# Side-chain swaps in an antibody Fv against a DUF2442 protein

The starting design is an antibody Fv modelled against a DUF2442 domain-containing protein from the Bacteroidota/Chlorobiota group. Its heavy-chain CDR-H2 rests against a target helix, CDR-H3 lies along a strand, and the light chain covers acidic strand residues and a nearby loop.

Target sequence: MVSITNYYLKGDKKIHFYFSDGTDKTIDFDSFIGDDDLSQPLSDHAYFQKVALYENGRGIYWPNDYDFCPDFLHQYEADEKIMVKDHN

Starting design: VH: EVQLLESGGGLVQPGGSLRLSCAASGFTFSNYAMSWVRQAPGKGLEWVSAIYGSGSLTYYADSVKGRFTISRDNSKNTLYLQMNSLRAEDTAVYYCVKALNKGGYAHSSSFDSWGRGTTVTVSS VL: QSVLTQPPSVSEAPGQRVTIACSGSSSDIRARSASWYQQLPGKAPTLLIYYADRRPSGVSDRFSGSKSGTSASLAISGLQSEDEADYYCAAYDDSSDSNVFGGGTKVTVL

Backbone model:
Amino acid sequence: MVSITNYYLKGDKKIHFYFSDGTDKTIDFDSFIGDDDLSQPLSDHAYFQKVALYENGRGIYWPNDYDFCPDFLHQYEADEKIMVKDHN
Amino acid sequence: EVQLLESGGGLVQPGGSLRLSCAASGFTFSNYAMSWVRQAPGKGLEWVSAIYGSGSLTYYADSVKGRFTISRDNSKNTLYLQMNSLRAEDTAVYYCVKALNKGGYAHSSSFDSWGRGTTVTVSS
Amino acid sequence: QSVLTQPPSVSEAPGQRVTIACSGSSSDIRARSASWYQQLPGKAPTLLIYYADRRPSGVSDRFSGSKSGTSASLAISGLQSEDEADYYCAAYDDSSDSNVFGGGTKVTVL
């Protein structure tokens, strides 16, 4: 089980996370926003910026208690994971 | 309309195995975590296992760790529970349940759709 | 391990209000994400309340939820004979990284 040691907002609906195992990644939350009462408020940029971290890095949440666990965020891969190889 | 239909229950001797299936329809199956919840005769509800939408993360109650394996086939909209080394205390109705929302704490306790259940009886 | 405690039964006259407490044994219980289920006799459970105080579409506003600390509460107002059922709370337990259910509460309409 991992925890979130730090994060920062990267613009739009993106958050960059640092995990307790030394890994980090950016996650785009646009894919989680639907018409339901929990996720729909995230479509508002000012509301999205109100994200907070649970004690001991055990997840993130918004004011309406919509939340995400560190294990999910750590393992999440979007449909378009880009691998770039330098040819220089 | 979300529909969840369990199958594969039956009578089995201690130490035996069963594989439960849950056919899902009415939603984009791969977007949602799924769980198994069981209820022994005359008893309360007990969460058993959960699997995230991609199948990459699985969780188990201590009572079933090492004996049960949750899996899913997103191309067939089907959730599975492989139950090995069955014991009398595994006797229960097993419910297939769908998590309320995508992402989040999908292995949490918010199950917005339940199947009818399938009965597993472990008896010598 | 962490436990969710519910009274085994409550009863009240028709039209009255009952409340069912769901008490977490420690701060590891996430009462803010607590959910409530109704199980009618011989039926599968159905979701009444999620995230402590939210109702899914189609659930009567006679059902309401609240939270305080590690505890959650379900209220049923305007009690009807159709409300006779078992009611379960559930929450995530951080200490065991698992879901837990309360023991259930039988509601009887007198």
């Amino acid at each position: 089980m991992v925890s979130i040691t730090n994060y920062y907002l990267k613009g739009d609906k993106k958050i960059h996370f640092y995990f307790s195992d030394g890994t980090d990644k950016t996650i785009d939350f646009d894919s989680f926003i639907g018409d339901d009462d929990l996720s729909q408020p995230l479509s508002d940029h000012a509301y999205f910026q109100k994200v907070a971290l649970y004690e001991n890095g055990r997840g993130i949440y918004w004011p309406n208690d919509y939340d995400f666990c560190p294990d999910f965020l750590h393992q999440y891969e979007a449909d378009e994971k880009i691998m770039v190889k330098d040819h220089n | 309309e979300v529909q969840l239909l369990e199958s594969g229950g039956g009578l089995v001797q201690p130490g035996g195995s069963l594989r439960l299936s849950c056919a899902a329809s009415g939603f984009t199956f791969s977007n949602y975590a799924m769980s198994w919840v069981r209820q022994a005769p005359g008893k309360g509800l007990e969460w058993v296992s959960a699997i995230y939408g991609s199948g990459s993360l699985t969780y188990y109650a201590d009572s079933v760790k090492g004996r049960f394996t949750i899996s899913r086939d997103n191309s067939k909209n089907t959730l599975y529970l492989q139950m090995n080394s069955l014991r009398a205390e595994d006797t229960a109705v097993y419910y297939c349940v769908k998590a309320l929302n995508k992402g989040g704490y999908a292995h949490s306790s918010s199950f917005d759709s339940w199947g009818r259940g399938t009965t597993v009886t472990v008896s010598s | 391990q962490s436990v969710l405690t519910q009274p085994p039964s409550v009863s009240e006259a028709p039209g009255q209000r009952v409340t069912i407490a769901c008490s977490g044994s420690s701060s590891d219980i996430r009462a803010r994400s607590a959910s409530w289920y109704q199980q009618l006799p011989g039926k599968a459970p159905t979701l009444l309340i999620y995230y402590a105080d939210r109702r899914p579409s189609g659930v009567s506003d006679r059902f309401s939820g609240s939270k305080s600390g590690t505890s959650a509460s379900l209220a049923i107002s305007g009690l009807q004979s159709e409300d006779e059922a078992d009611y379960y709370c559930a929450a995530y337990d951080d200490s065991s990284d698992s879901n837990v259910f309360g023991g259930g509460t039988k509601v009887t309409v007198l």

Every effect described here comes from scoring the interface of a predicted structure, so structures and outcomes alike are computed, not measured. Numbering runs sequentially along each chain rather than following an antibody scheme.

Heavy-chain Tyr52, Leu57 and Tyr59 meet the target helix at Asp71, Phe72 and Gln75, while heavy-chain Tyr105 lies over target Asp67, Phe68 and Cys69. Light-chain Arg30 and Lys67 form salt bridges with target Asp67 and Asp65, respectively, and light-chain Tyr50, Tyr51 and Arg54 gather around target Leu38. Each variant is built on, and compared with, the best design so far: the incumbent.

## Heavy-chain tyrosine 105 to serine

Predicted affinity falls with this swap. The tyrosine covers target Asp67, Phe68 and Cys69 and hydrogen-bonds to the backbone of target Arg58. Serine is probably too short to do either, although the variant cannot be placed reliably enough to check.

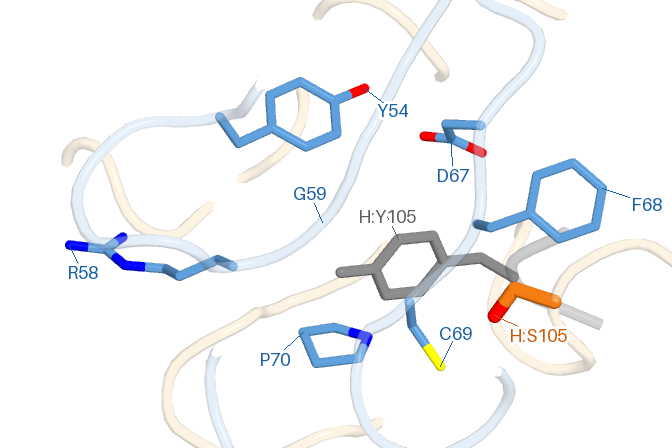
Heavy-chain tyrosine 105 (gray, old) to serine (orange, new), with target residues including Arg58, Asp67 and Phe68 in blue. Dashes in these pictures mark polar contacts in a single prediction; the discussion ignores those that don't recur across predictions.

## Light-chain arginine 30 to tyrosine

This variant is inferior by the score. Arginine lies against target Tyr54, bonds to the Arg58 backbone and pairs with Asp67. A neutral ring cannot supply that salt bridge, which may matter, but the new complex is too uncertain to interpret.

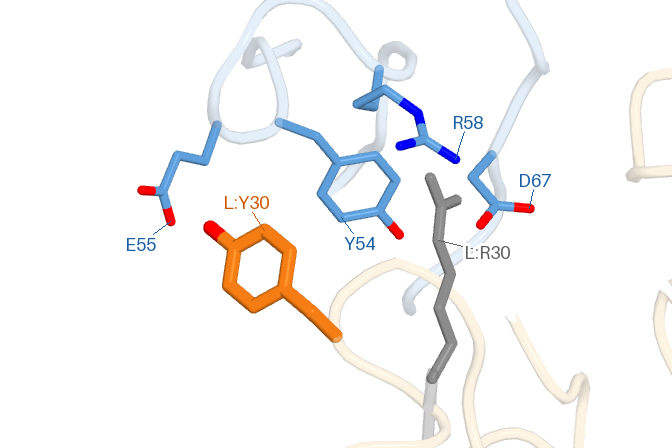
Light-chain arginine 30 to tyrosine, beside target Tyr54, Arg58 and Asp67.

## Heavy-chain tyrosine 105 to threonine

Predicted affinity decreases, and the starting design remains the incumbent. No dependable binding geometry emerges. Threonine, like serine, keeps a hydroxyl but holds it close to the main chain, suggesting that a hydroxyl is of little use here without the ring's reach and surface.

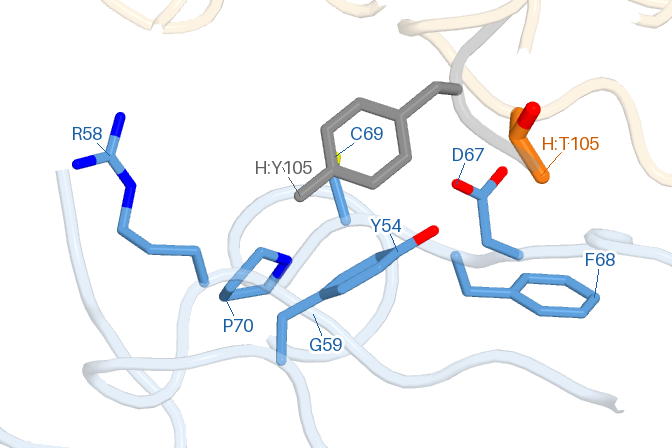
Heavy-chain tyrosine 105 to threonine, near target Arg58, Asp67, Phe68 and Cys69.

## Heavy-chain serine 54 to phenylalanine

Predicted affinity rises, and this variant becomes the incumbent. Serine has no lasting contact with the target, whereas phenylalanine reaches target Phe72, Gln75 and Tyr76. Burying a ring against this aromatic patch is the likely benefit. Elsewhere, light-chain Asp94 gains a backbone hydrogen bond to target Arg58, and light-chain Asp97 no longer sits near the like charge of target Asp71.

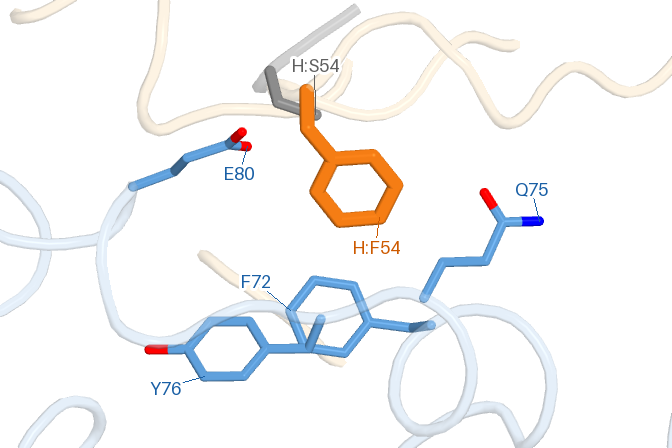
Heavy-chain serine 54 to phenylalanine, with target Phe72, Gln75 and Tyr76.

## Heavy-chain serine 56 to aspartate

Against the new incumbent, predicted affinity falls. Serine hydrogen-bonds to target Gln75, which aspartate only grazes. Light-chain Asp94 also loses its backbone bond to target Arg58, and light-chain Asp97 again approaches target Asp71, so the cost may be partly local and partly distant.

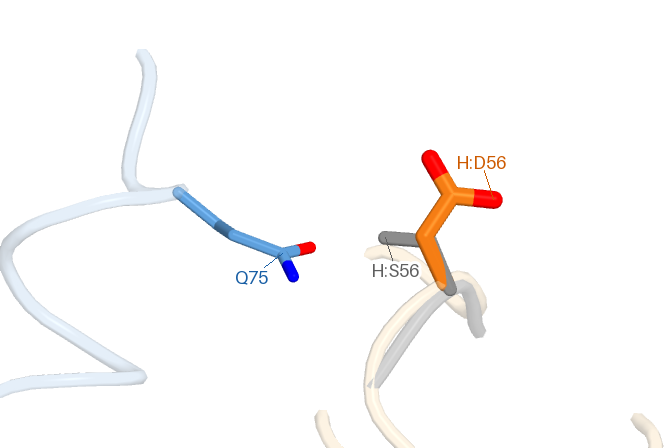
Heavy-chain serine 56 to aspartate, next to target Gln75.

## Heavy-chain tyrosine 105 to methionine

Methionine is inferior by the score. It still covers target Asp67, Phe68 and Cys69, but the hydrogen bond to the Arg58 backbone disappears. Light-chain Asp94 also loses its hydrogen bond and salt bridge to that arginine. Hydrophobic coverage alone seems not to replace tyrosine.

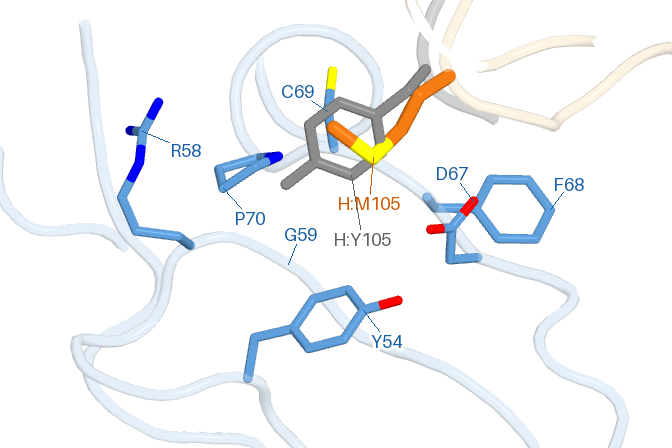
Heavy-chain tyrosine 105 to methionine, among target Arg58, Asp67, Phe68 and Cys69.

## Heavy-chain glycine 104 to tyrosine and light-chain tyrosine 51 to tryptophan

With both swaps, predicted affinity decreases. Where glycine only skims the surface, heavy-chain Tyr104 meets target Phe32, Phe68 and Phe72 and makes a main-chain hydrogen bond with Cys69. Light-chain Trp51 keeps target Leu38 but gives up Asp65 and the hydrogen bond to Asp67, while other light-chain contacts with target Leu38 and Asp65 vanish. Those losses may outweigh the aromatic gain, but neither swap is isolated.

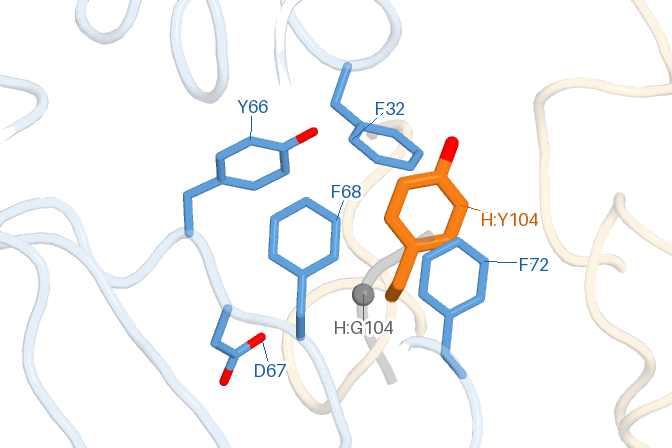
Heavy-chain glycine 104 to tyrosine, with target Phe32, Phe68 and Phe72.

## Light-chain tyrosine 92 to phenylalanine

Predicted affinity is essentially unchanged, and the swap is not kept. Tyrosine brushes target Met1 and Arg58, and phenylalanine brushes only Arg58. The hydroxyl appears to contribute little at this edge of the interface.

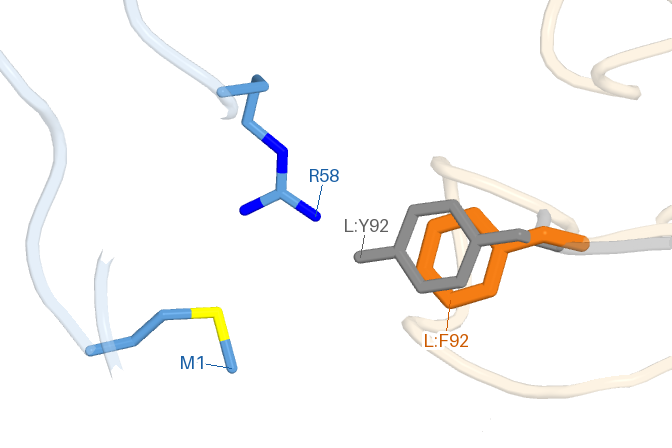
Light-chain tyrosine 92 to phenylalanine, near target Met1 and Arg58.

## Heavy-chain tyrosine 52 to alanine

The alanine variant is inferior by the score. Tyrosine leans on target Phe72, whereas alanine meets Asp71, which also picks up backbone hydrogen bonds from heavy-chain Phe54 and Ser56. These apparently do not repay the missing ring and the lost bonds from heavy-chain Tyr59 to target Asp71 and light-chain Tyr51 to target Asp67.

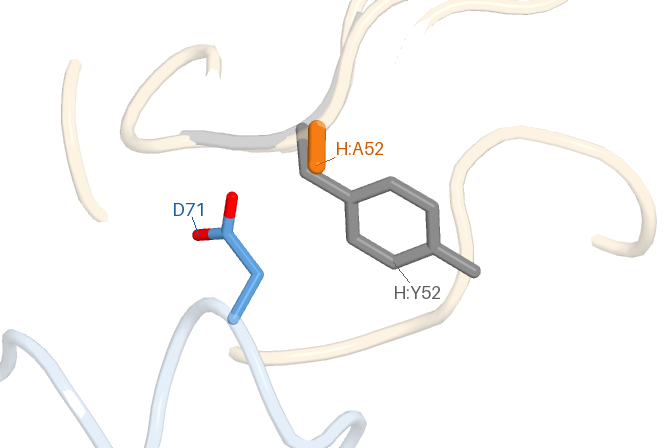
Heavy-chain tyrosine 52 to alanine beside target Asp71, with the old binder overlaid on the new pose.

## Heavy-chain glycine 104 to lysine

Predicted affinity falls sharply. Glycine sits lightly against target Asp67, Phe68, Cys69 and Phe72. Lysine presses on Phe68 and the binder shifts: despite some new contacts, light-chain Tyr50 and Tyr51 come away from target Leu38. A long, charged side chain probably fits poorly beside these rings.

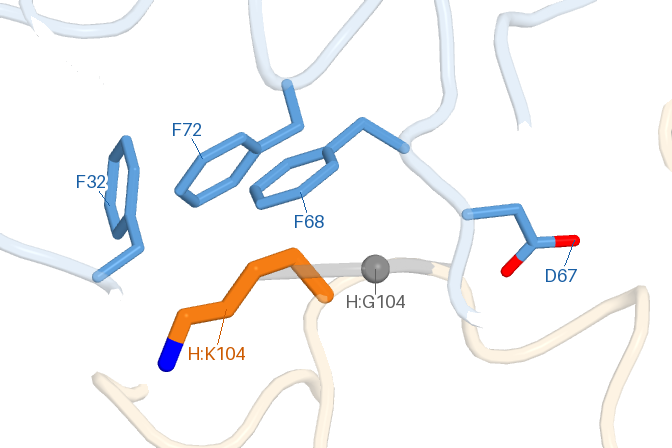
Heavy-chain glycine 104 to lysine, with target Phe32, Asp67, Phe68 and Phe72.

## Heavy-chain histidine 107 to tryptophan and light-chain arginine 30 to phenylalanine

This pair is inferior by the score. Tryptophan firms up histidine's faint contact with target Cys69, but phenylalanine does not keep arginine's hold on target Tyr54. Heavy-chain Tyr105 also loses its bond to target Arg58, and light-chain Arg32 its salt bridge to target Asp65. The polar losses are a plausible cause, though they cannot be assigned to either swap.

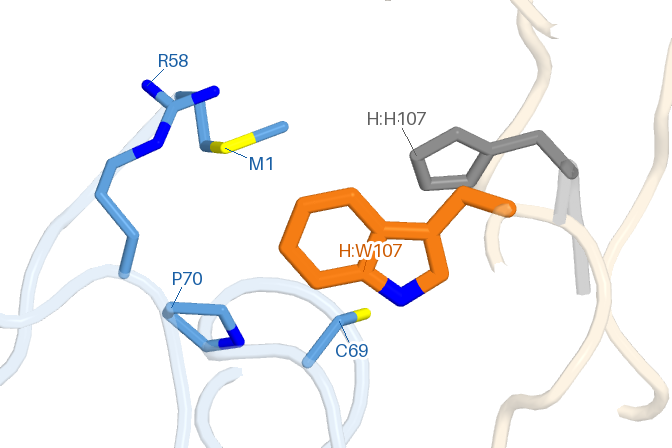
Heavy-chain histidine 107 to tryptophan, near target Met1, Arg58 and Cys69.

## Heavy-chain glycine 104 to glutamate

Predicted affinity decreases. Glutamate trades glycine's light contacts for a glancing one with target Tyr66. Light-chain Arg30 and Arg32 gain hydrogen bonds, but light-chain Asp94 loses its salt bridge to target Arg58. With both charges disfavored, and tyrosine too in a paired swap, the position may simply need glycine's small size or flexibility.

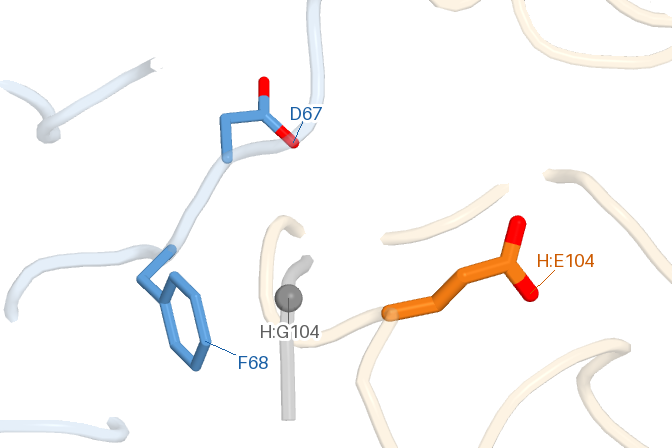
Heavy-chain glycine 104 to glutamate, beside target Asp67 and Phe68.

## Heavy-chain tyrosine 59 to leucine

Leucine is far inferior by the score. Tyrosine both rests against target Asp71 and hydrogen-bonds to it, while the shorter, nonpolar leucine finds no consistent partner. The backbone bond from light-chain Asp94 to target Arg58 also goes. The ring may help seat this side of the Fv, though the contacts do not fully explain so large a drop.

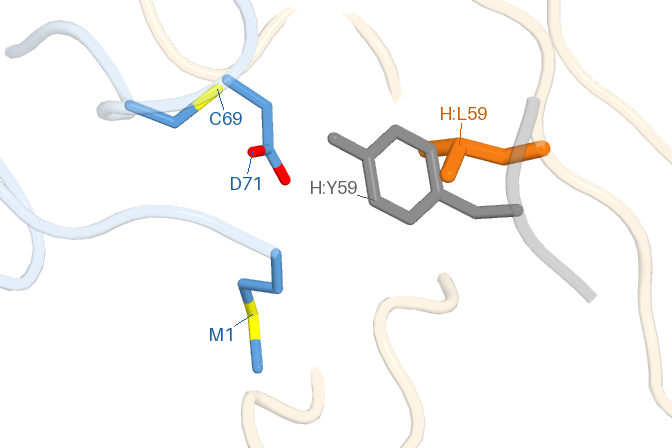
Heavy-chain tyrosine 59 to leucine, with target Met1, Cys69 and Asp71.

## Heavy-chain tyrosine 52 to asparagine

Predicted affinity falls steeply. The variant has no trustworthy placement on the target. As with alanine, removing the ring that meets target Phe72 is the likely cost, but why asparagine fares so much worse is unclear.

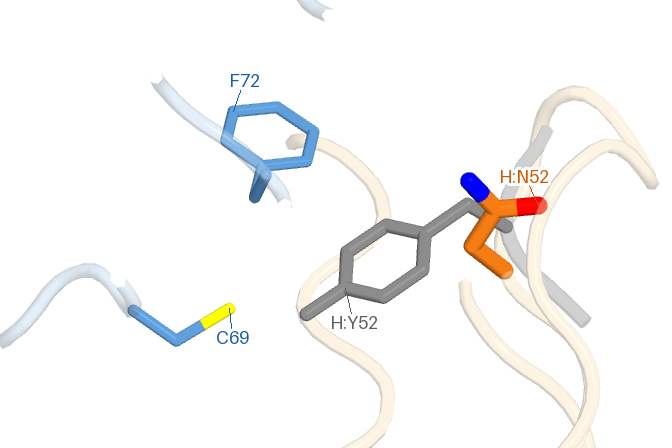
Heavy-chain tyrosine 52 to asparagine, near target Cys69 and Phe72.

## Heavy-chain tyrosine 105 to phenylalanine and light-chain arginine 30 to lysine

Predicted affinity decreases, conservative though both swaps are. Phenylalanine stays on target Asp67 and Phe68 but loses Cys69 and, lacking a hydroxyl, the bond to the Arg58 backbone. Lysine lets go of target Tyr54. Either loss could be responsible.

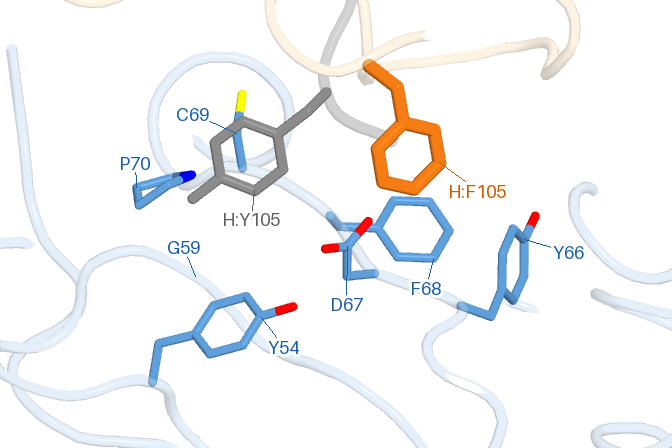
Heavy-chain tyrosine 105 to phenylalanine, with target Asp67, Phe68 and Cys69.

## Heavy-chain leucine 57 to phenylalanine and glycine 103 to aspartate

The combination is far inferior by the score. Phenylalanine exchanges leucine's contact with target Asp71 for Phe72 and Gln75, while heavy-chain Phe54 loses that glutamine. Aspartate lies against target Phe32, where glycine merely skirted Phe68 and Phe72. Crowding at the helix and a charge in nonpolar surroundings are both plausible penalties that this variant cannot separate.

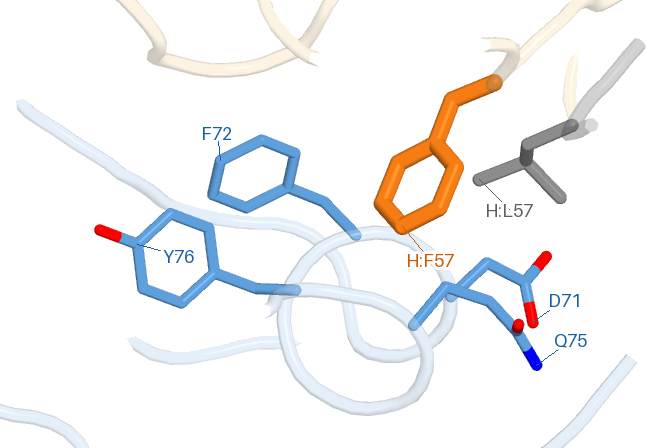
Heavy-chain leucine 57 to phenylalanine, beside target Asp71, Phe72 and Gln75.

## Heavy-chain glycine 55 to valine and light-chain serine 33 to glutamine

Predicted affinity increases, and both swaps join heavy-chain Phe54 in the incumbent. Neither original residue holds a stable contact. Valine now nestles against target Phe72, Gln75 and Tyr76, while glutamine hydrogen-bonds to target Asp67 and the Asp65 backbone. Heavy-chain Phe54 trades target Gln75 for Phe32.

Hydrogen bonds from heavy-chain Tyr59 to target Asp71 and light-chain Tyr51 to target Asp67 are lost. Adding nonpolar surface at the aromatic patch and an amide at the acidic strand apparently more than compensates, with the credit belonging to the pair.

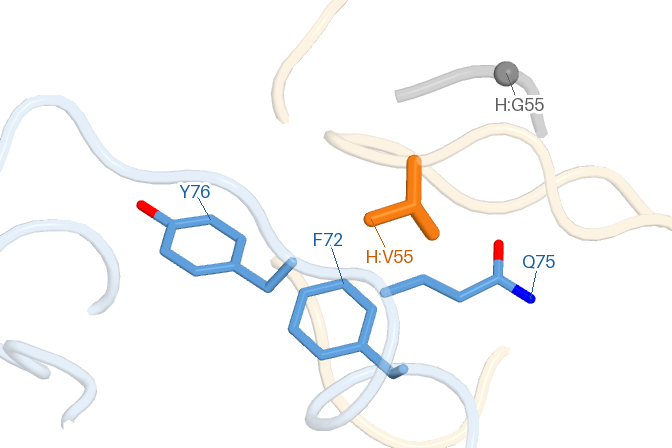
Heavy-chain glycine 55 to valine near target Phe72, Gln75 and Tyr76, with the old binder overlaid on the new pose.

## Heavy-chain asparagine 101 to alanine

This variant is superior by the score and becomes the incumbent. Asparagine rests on target Tyr66, whereas alanine only brushes Asp36, Leu38 and Tyr66. However, neighboring heavy-chain Leu100 now settles against target Asp36 and Leu38. The smaller residue may let the loop fit more closely, offsetting a lost salt bridge between light-chain Asp97 and target Arg58.

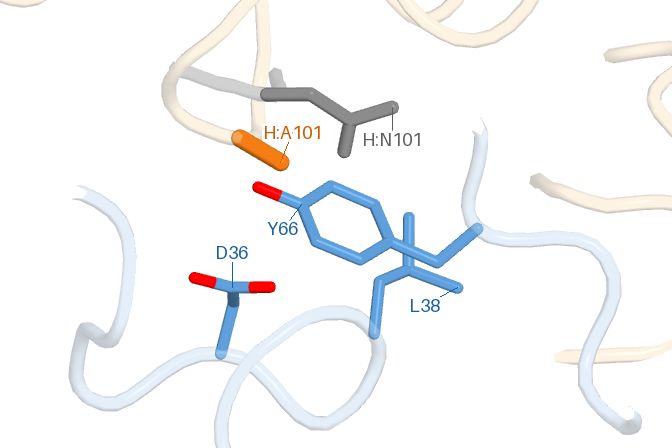
Heavy-chain asparagine 101 to alanine, with target Asp36, Leu38 and Tyr66.

## The final design

The best design carries heavy-chain serine 54 to phenylalanine, glycine 55 to valine and asparagine 101 to alanine, plus light-chain serine 33 to glutamine. It is far superior to the start by the score, and its interface is predicted with confidence.

Final design: VH: EVQLLESGGGLVQPGGSLRLSCAASGFTFSNYAMSWVRQAPGKGLEWVSAIYGFVSLTYYADSVKGRFTISRDNSKNTLYLQMNSLRAEDTAVYYCVKALAKGGYAHSSSFDSWGRGTTVTVSS VL: QSVLTQPPSVSEAPGQRVTIACSGSSSDIRARQASWYQQLPGKAPTLLIYYADRRPSGVSDRFSGSKSGTSASLAISGLQSEDEADYYCAAYDDSSDSNVFGGGTKVTVL

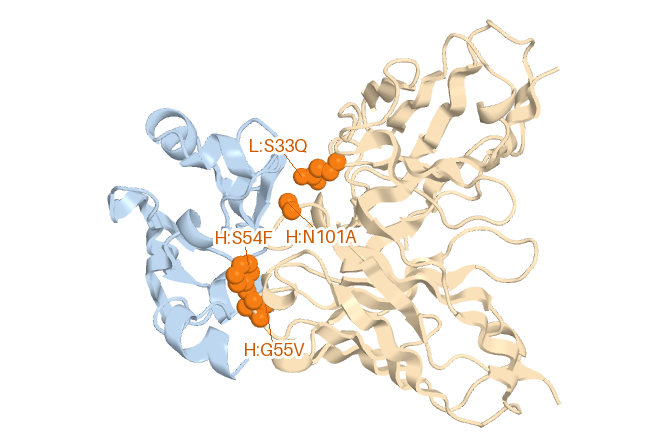
The final complex, with the target pale blue, the binder pale orange and side chains that differ from the start as orange spheres.

## What this target wants from a binder

Around target Phe32, Phe72 and Tyr76, the predictions favor aromatic and aliphatic cover from heavy-chain Tyr52, Phe54, Val55 and Leu57. They also favor keeping heavy-chain Ser56 and Tyr59 alongside.

At the target's strands, they favor tyrosine at heavy-chain 105, whose ring covers target Asp67 to Cys69 and whose hydroxyl can reach the Arg58 backbone. Nearby, small residues suit CDR-H3: glycine at 104 and alanine at 101, with heavy-chain Leu100 joining light-chain Tyr50, Tyr51 and Arg54 around target Leu38.

For target Asp65 and Asp67, the favored partners are positive charges and hydrogen-bond donors, here light-chain Arg30, Arg32 and Gln33, while light-chain Asp94 complements target Arg58.

The predictions argue against stripping the rings from heavy-chain 52, 59 or 105, putting a charge at heavy-chain 56 or 104, or replacing light-chain Arg30. They favor extending idle positions toward chemically matching surface while leaving these anchors in place.